Substitutions in a minibinder against an endosialidase

The binder covered a surface of a Eubacteriales endosialidase made mostly of β-strands and their adjoining loops, where lysines and other polar side chains surrounded a few hydrophobic ones. All structures and outcomes were computed, and none was checked by experiment.

Target sequence (possibly a single domain): MPVIEEIIRKNDDNSLSFGNYKLDKKTKVLDFLVDDSKYKAKSFREVTKLKKDGKLVYESIPGTVIHNFITNEHKTTFNIEGYANTQITLELTPKQTYEFKVDDEVVALIKATPTGKINLTIEATDDPKFIELNKK

Starting binder, 89 residues: NISNDSVIELIEFLESILRAFVESKDFGKAKEIIKILLRLFKQLKKAGHYQANYIKRLLADYYQIIKANGSKYFELEKELKKYGVFEDD

The predicted pose of the binder on its target:
């Protein structure tokens, strides 16, 4: 999947795609409006980060591209590509247990912290991986 | 000379210990792990390693957790603020 040259885009299915890890300099989109929500996106070689109405949604270190990001009360799913072993933080429901899957294979059960954080490590490559966090 | 993978493994190990102390409510020992992470953060930031930014997130999140549980570590909070741990960039 290509990087998102304009940093963030809304897809026809209402999912979001964001990130351009090929940039040498940090690039931000500050006021990306989707329905009643305002998104801020930041991306370059060293980071990809998305906030919704001031709250963290996704952060990766280093940078990645994310395609078809969907999150609801039951699950969070997205495709990820990148260039390095990558540390990812999602903010989901505090203290909630999620089933973590990579390409339909269950990897672990993970409990979000009291601040809602799920921390993952993914070997990101230019071959997409499908990530799922399913509420249990 | 330390590879990115070795840095990631060290951070994951320290976070696992930190999480265990927080879950058992041993905030004194959790504070000691936060101090170790802060030293690593300062070293990686000085060296220009982007993993410093991941440690910054861990420091901010876990200190918030221990503070919310009534633990007051004023000198540690002052040092975390000095190094920009709570800043949103």
């Amino acid at each position: 999947m290509p990087v998102i040259e304009e940093i963030i885009r809304k897809n026809d299915d209402n999912s979001l795609s964001f990130g351009n890890y090929k940039l040498d300099k940090k690039t931000k989109v500050l006021d990306f409006l989707v329905d009643d929500s305002k998104y801020k996106a930041k991306s370059f070689r060293e980071v990809t980060k998305l906030k919704k109405d001031g709250k963290l949604v996704y952060e990766s270190i280093p940078g990645t591209v994310i395609h078809n990001f969907i999150t609801n009360e039951h699950k969070t799913t997205f495709n990820i590509e990148g260039y390095a072993n990558t540390q990812i933080t999602l903010e989901l429901t505090p203290k909630q247990t999620y089933e973590f899957k990579v390409d339909d294979e269950v990897v672990a059960l993970i409990k979000a912290t009291p601040t809602g954080k799920i921390n993952l490590t993914i070997e990101a490559t230019d071959d997409p991986k499908f990530i799922e966090l399913n509420k249990k | 000379n330390i590879s990115n993978d070795s840095v990631i493994e060290l951070i994951e190990f320290l976070e696992s210990i930190l999480r265990a102390f927080v879950e058992s409510k041993d905030f004194g020992k959790a504070k000691e792990i936060i101090k170790i992470l802060l030293r690593l953060f300062k070293q990686l930031k000085k060296a220009g390693h982007y993993q410093a930014n991941y440690i910054k997130r861990l420091l901010a999140d876990y200190y918030q957790i221990i503070k919310a549980n009534g633990s007051k570590y004023f000198e540690l909070e002052k040092e975390l603020k000095k190094y920009g741990v709570f800043e949103d960039d």

The binder met the target through helix 1, helix 3 and its acidic C-terminal tail. Each mutant was made from, and compared with, the best design up to that point, called the parent sequence. Substitutions always refer to the binder.

(1) The D61L variant was predicted to leave the binder far less able to bind. Asp61, in helix 3, had lain against target Lys117 and formed a salt bridge with it. Leucine cannot pair with that charge, which may explain why no reliable complex emerged.

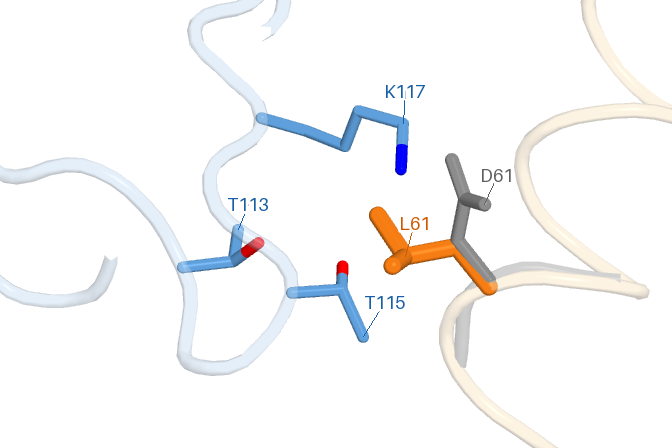
D61L overlaid on the parent's pose, with the old side chain gray, the new one orange, and target Thr113, Thr115 and Lys117 blue. In every panel, a dashed line is a polar contact in that particular model; the text goes by what most predictions agree on, which may be fewer bonds.

(2) The N4D/S6E form was expected to grip the target less tightly. Neither helix 1 position made lasting target contact before or after. The distant salt bridge from binder Asp89 to target Lys42 disappeared, but the contacts offered no direct explanation.

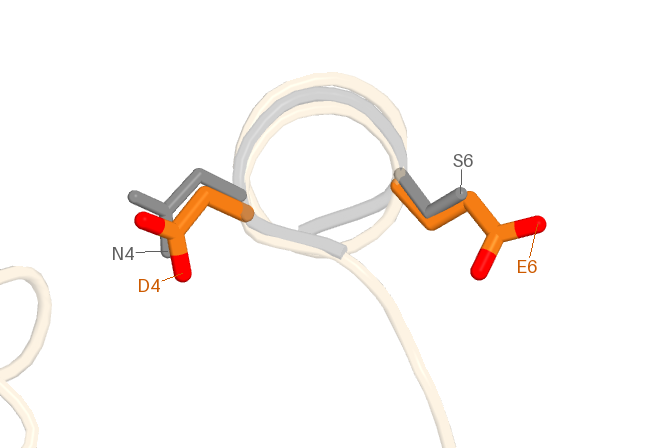
N4D and S6E, with no target residue near enough to be drawn.

(3) Modelled binding by E15D/L58F trailed that of the parent sequence by a wide margin. The shorter Asp15 in helix 1 lost the hydrogen bond to target Asn119, while Phe58 in helix 3 pressed against that residue, which leucine had only grazed. Binder Asp61 also packed less against target Lys117, suggesting that the ring disturbed its surroundings.

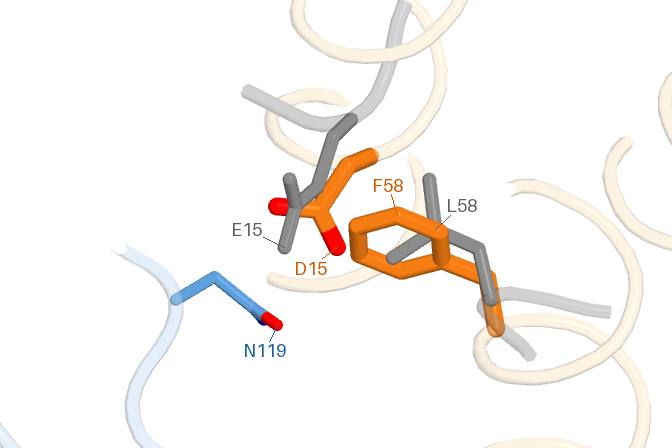
E15D and L58F beside target Asn119.

(4) D61N brought a large predicted loss in complex formation, and no dependable pose was found. Asparagine keeps roughly the size and polarity of aspartate, so the negative charge facing target Lys117 was probably what mattered.

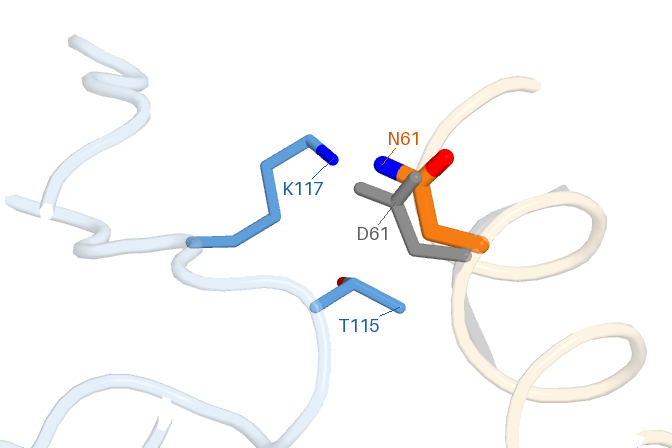
D61N beside target Thr115 and Lys117.

(5) R19Q/Y50V was computed to be a worse binder than the parent sequence. In helix 1, Arg19 had hydrogen-bonded to the backbone of target Lys111, which glutamine scarcely reached. In helix 3, Val50 kept the tyrosine's contacts with target Glu46 and Ile61 but lost Pro62. Either shortening could have been responsible.

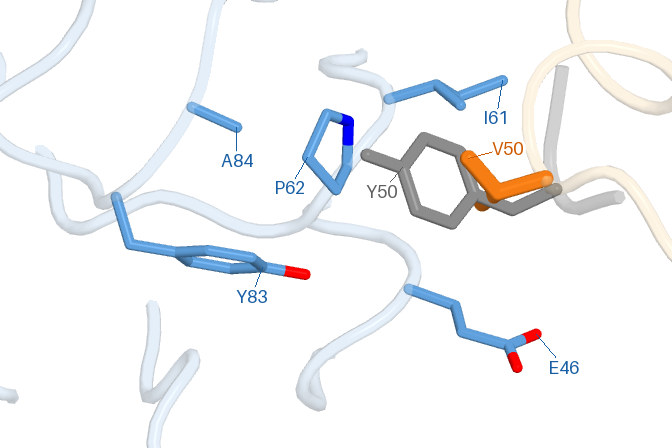
Y50V beside target Glu46, Ile61, Pro62 and Tyr83.

(6) L58F alone was predicted to leave the binder much less able to bind. The ring again rested on target Asn119, while binder Glu15 lost its hydrogen bond there and binder Arg57 left target Leu56. Crowding was a plausible cause, and this substitution could by itself account for mutant 3.

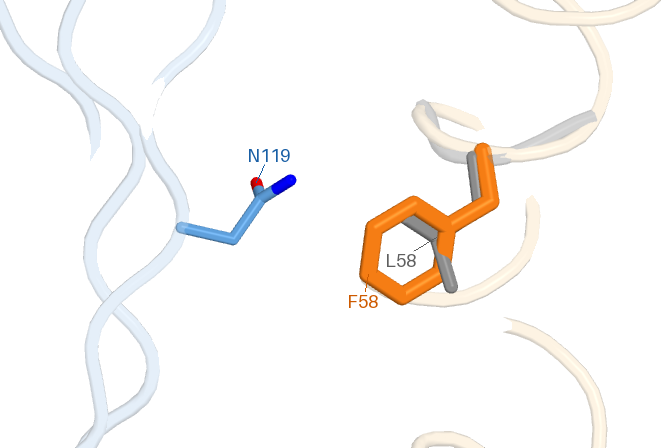
L58F beside target Asn119.

(7) The Q51M form was expected to grip far less tightly, and could not be placed reliably. Gln51, in helix 3, had only brushed target Ile61 and Gln87, so its contacts did not explain the size of the effect. Its amide may have suited this partly polar spot better than a thioether.

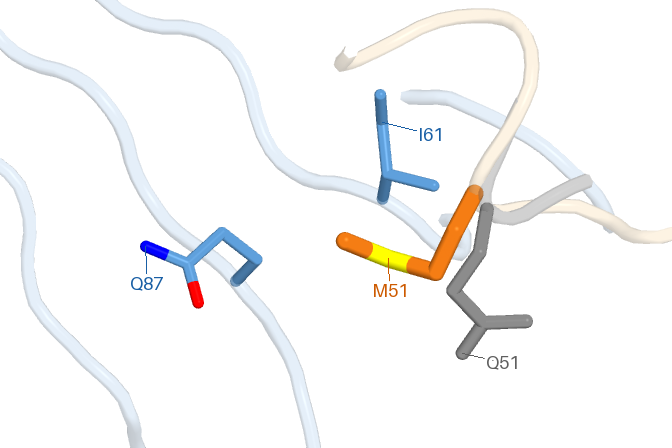
Q51M beside target Ile61 and Gln87.

(8) Predicted binding by Y50H/D89L fell far behind that of the parent sequence. His50 still touched target Ile61 and Pro62 and now hydrogen-bonded to Glu46. At the tail, Leu89 made backbone hydrogen bonds to target Lys42 and Lys49 in place of Lys28, but gave up the salt bridge to Lys42. Either the smaller ring or the lost charge may have been costly.

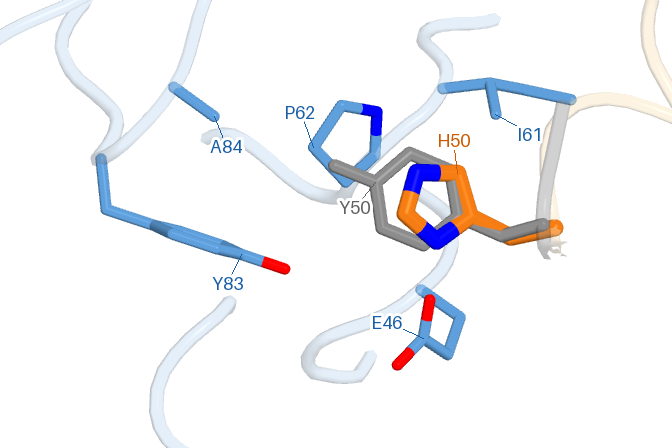
Y50H beside target Glu46, Ile61, Pro62 and Tyr83.

(9) Q64A made essentially no difference to modelled complex formation. Gln64, in helix 3, had leaned on target Thr115, whereas alanine made no lasting contact, and binder Asn53 now touched target Ile61. The glutamine apparently contributed little, and the parent sequence was retained.

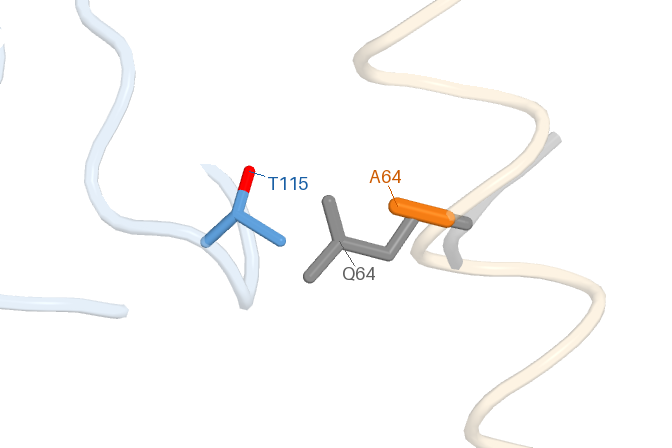
Q64A beside target Thr115.

(10) I8T/E12I was computed to be a much worse binder, with no credible pose. In helix 1, Ile8 had covered target Asn85 and Gln87, and Glu12 had hydrogen-bonded to Thr121. Threonine offers less nonpolar surface and the isoleucine side chain cannot hydrogen-bond, but the effects were not separated.

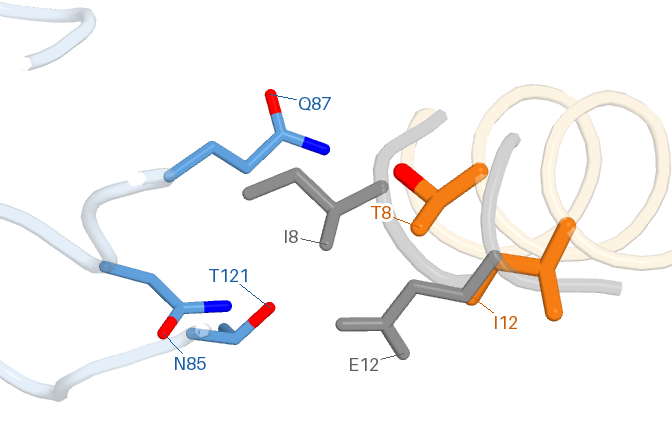
I8T and E12I beside target Asn85, Gln87 and Thr121.

(11) E12M/D89E was predicted to leave the binder less able to bind. Met12 touched target Thr121 without the former hydrogen bond. Glu89 kept its charge but lost the salt bridge to target Lys42, and its backbone hydrogen bond moved from Lys28 to Lys26. Either lost polar contact could have contributed.

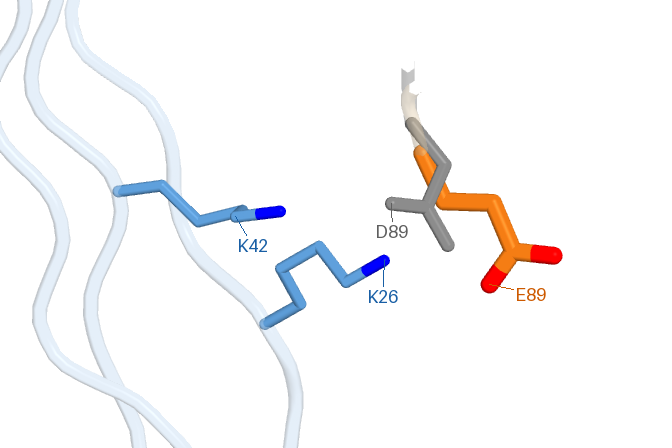
D89E beside target Lys26 and Lys42.

(12) The E12D/D61M form was expected to grip far less tightly, and gave no trustworthy complex. Asp12 shortened the side chain that had reached target Thr121, and Met61 removed the charge facing Lys117. Given mutants 1 and 4, the latter was probably sufficient.

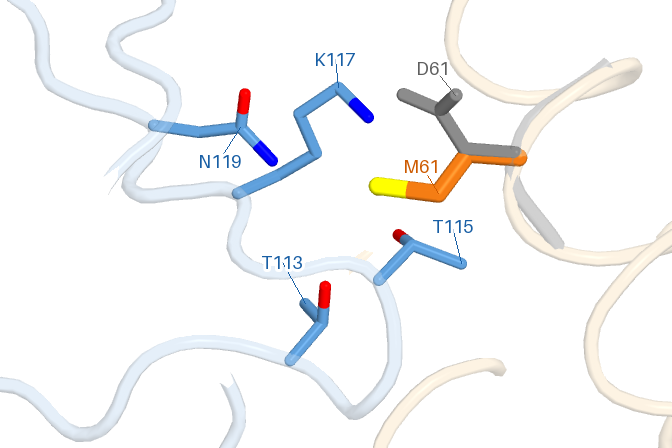
D61M overlaid on the parent's pose, beside target Thr113, Thr115, Lys117 and Asn119.

(13) Modelled binding by Q64E surpassed that of the parent sequence. Glutamate rested on target Thr115 as glutamine had, and no new salt bridge appeared. Since alanine had been neutral here, the gain may have come from added negative charge near a lysine-rich surface. Q64E was carried forward.

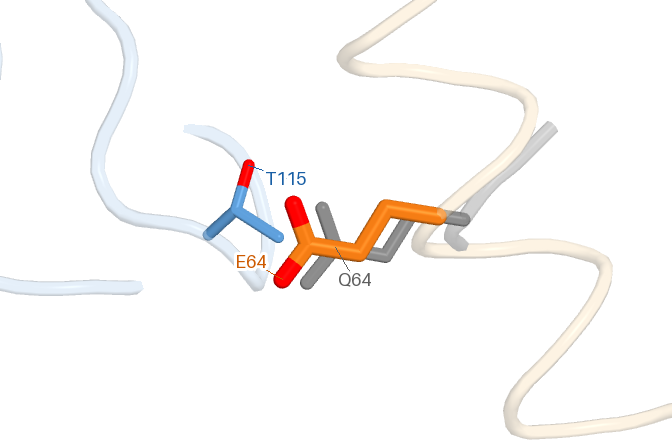
Q64E beside target Thr115.

(14) I11T/Y54F brought a predicted gain in complex formation. Position 11, in helix 1, only skimmed target Gln87 before and after. In helix 3, Phe54 stayed against target Ile61 and Gln87, and packing replaced the tyrosine's hydrogen bond to Asn119. A salt bridge from binder Asp88 to target Lys40 was lost. A wholly nonpolar ring may have suited the site, although neither substitution was tested alone. Both joined Q64E in the parent sequence.

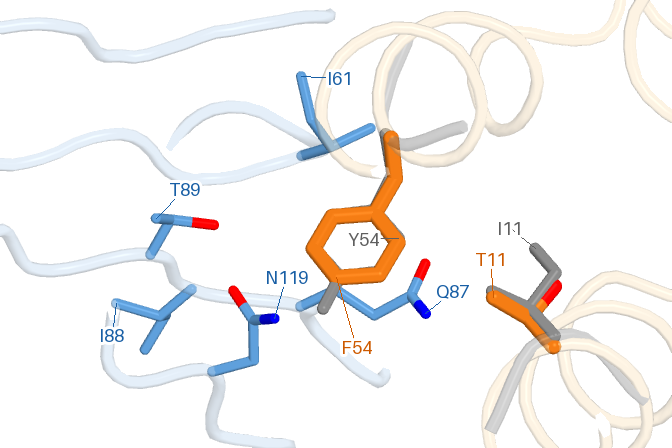
I11T and Y54F beside target Ile61, Gln87, Thr89 and Asn119.

(15) E15A was computed to be about as good a binder as the parent sequence. The hydrogen bond to target Asn119 vanished, as did the contact of binder Phe54 with that residue. Both seemed dispensable, which further pointed to L58F as the problem in mutant 3. E15A was not carried forward.

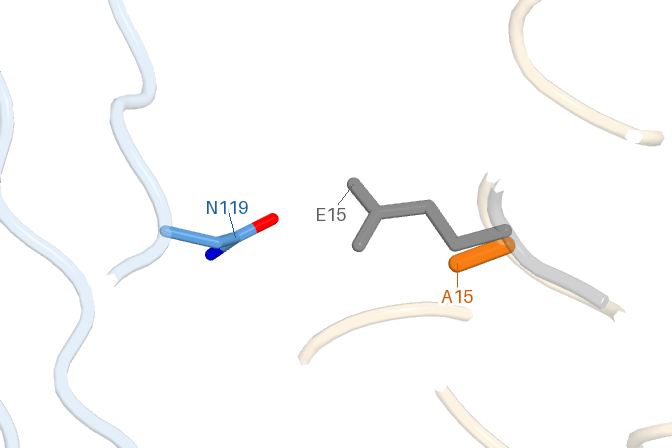
E15A beside target Asn119.

(16) F54R was predicted to leave the binder far less able to bind. Arginine hydrogen-bonded to target Thr89 and Asn119 but abandoned Ile61, and binder Asp5 lost its hydrogen bond to target Asn85. The new bonds apparently could not make up for replacing a hydrophobic ring with a partly buried charge.

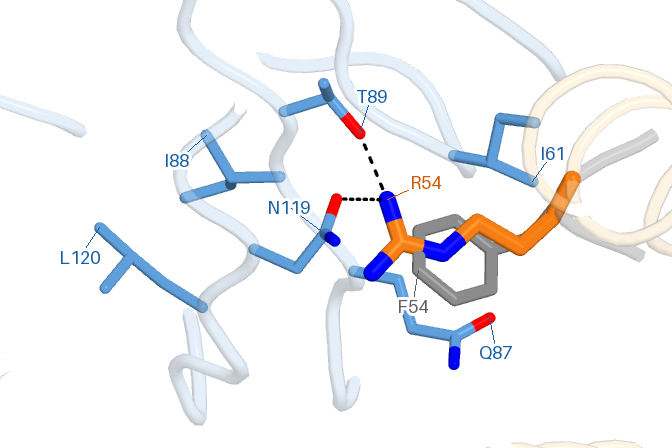
F54R beside target Ile61, Gln87, Thr89 and Asn119.

(17) The R19V/Q51N form was expected to grip much less tightly, and its placement was uncertain. Valine could not reproduce the hydrogen bond from Arg19 to the target Lys111 backbone. Asparagine shortened an amide side chain that had lightly touched target Ile61, Asn85 and Gln87. Both positions had figured in earlier losses, so neither could be singled out.

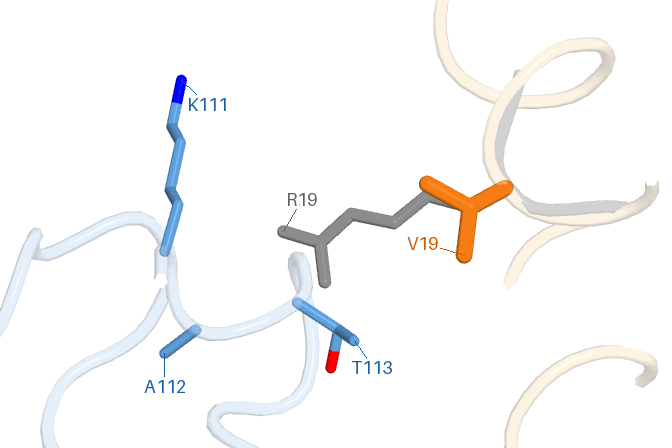
R19V overlaid on the parent's pose, beside target Lys111, Ala112 and Thr113.

(18) Predicted binding by R57F trailed that of the parent sequence badly. Arg57, in helix 3, had formed a salt bridge with target Glu59, despite lying near the like-charged Lys49. Phenylalanine kept the contacts with target Leu56 and Thr89 and added Lys117, but lost the bridge. The binder shifted, with Asp5 and Ile8 leaving target Asn85 and Gln87, suggesting that the ion pair had helped fix its position.

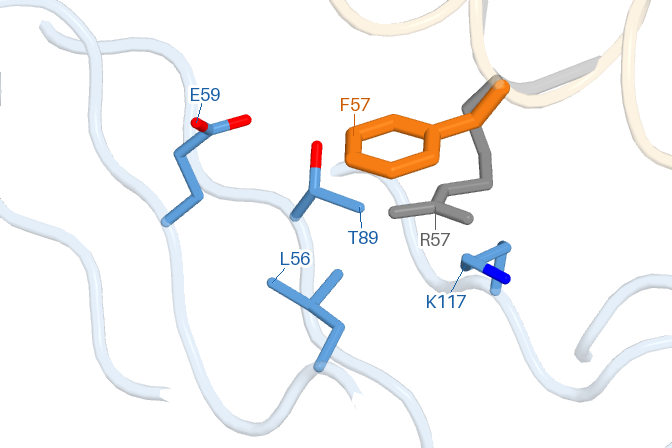
R57F with the parent overlaid on the new pose, beside target Leu56, Glu59, Thr89 and Lys117.

The best design overall was mutant 14, carrying I11T, Y54F and Q64E. Its interface was modelled with confidence, and it was predicted to bind better than the starting binder.

Final sequence: NISNDSVIELTEFLESILRAFVESKDFGKAKEIIKILLRLFKQLKKAGHYQANFIKRLLADYYEIIKANGSKYFELEKELKKYGVFEDD

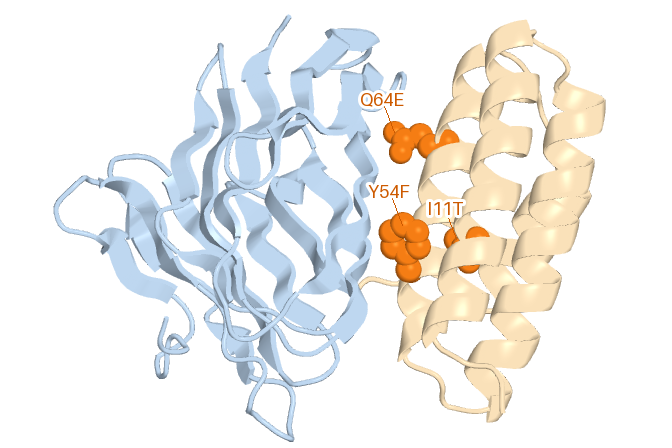
The final complex, with the target pale blue, the binder pale orange and the side chains that differ from the start as orange spheres.

The predictions favored a binder whose helix 3 matched the target's charges: Asp61 against target Lys117, Arg57 against Glu59, and glutamate at position 64 beside Thr115. They also favored an aromatic ring at position 54 over target Ile61 and Gln87, with glutamine kept at 51 and leucine at 58. Evidence from paired substitutions only, and hence weaker, supported Ile8 for packing, Glu12 and Arg19 for hydrogen bonds, a large ring at 50, and Asp89 in the acidic tail among the target's lysines. Position 15 tolerated alanine. The changes to avoid were neutralizing position 61, replacing Arg57 with a hydrophobic ring, placing arginine at 54 or methionine at 51, and adding aromatic bulk at 58.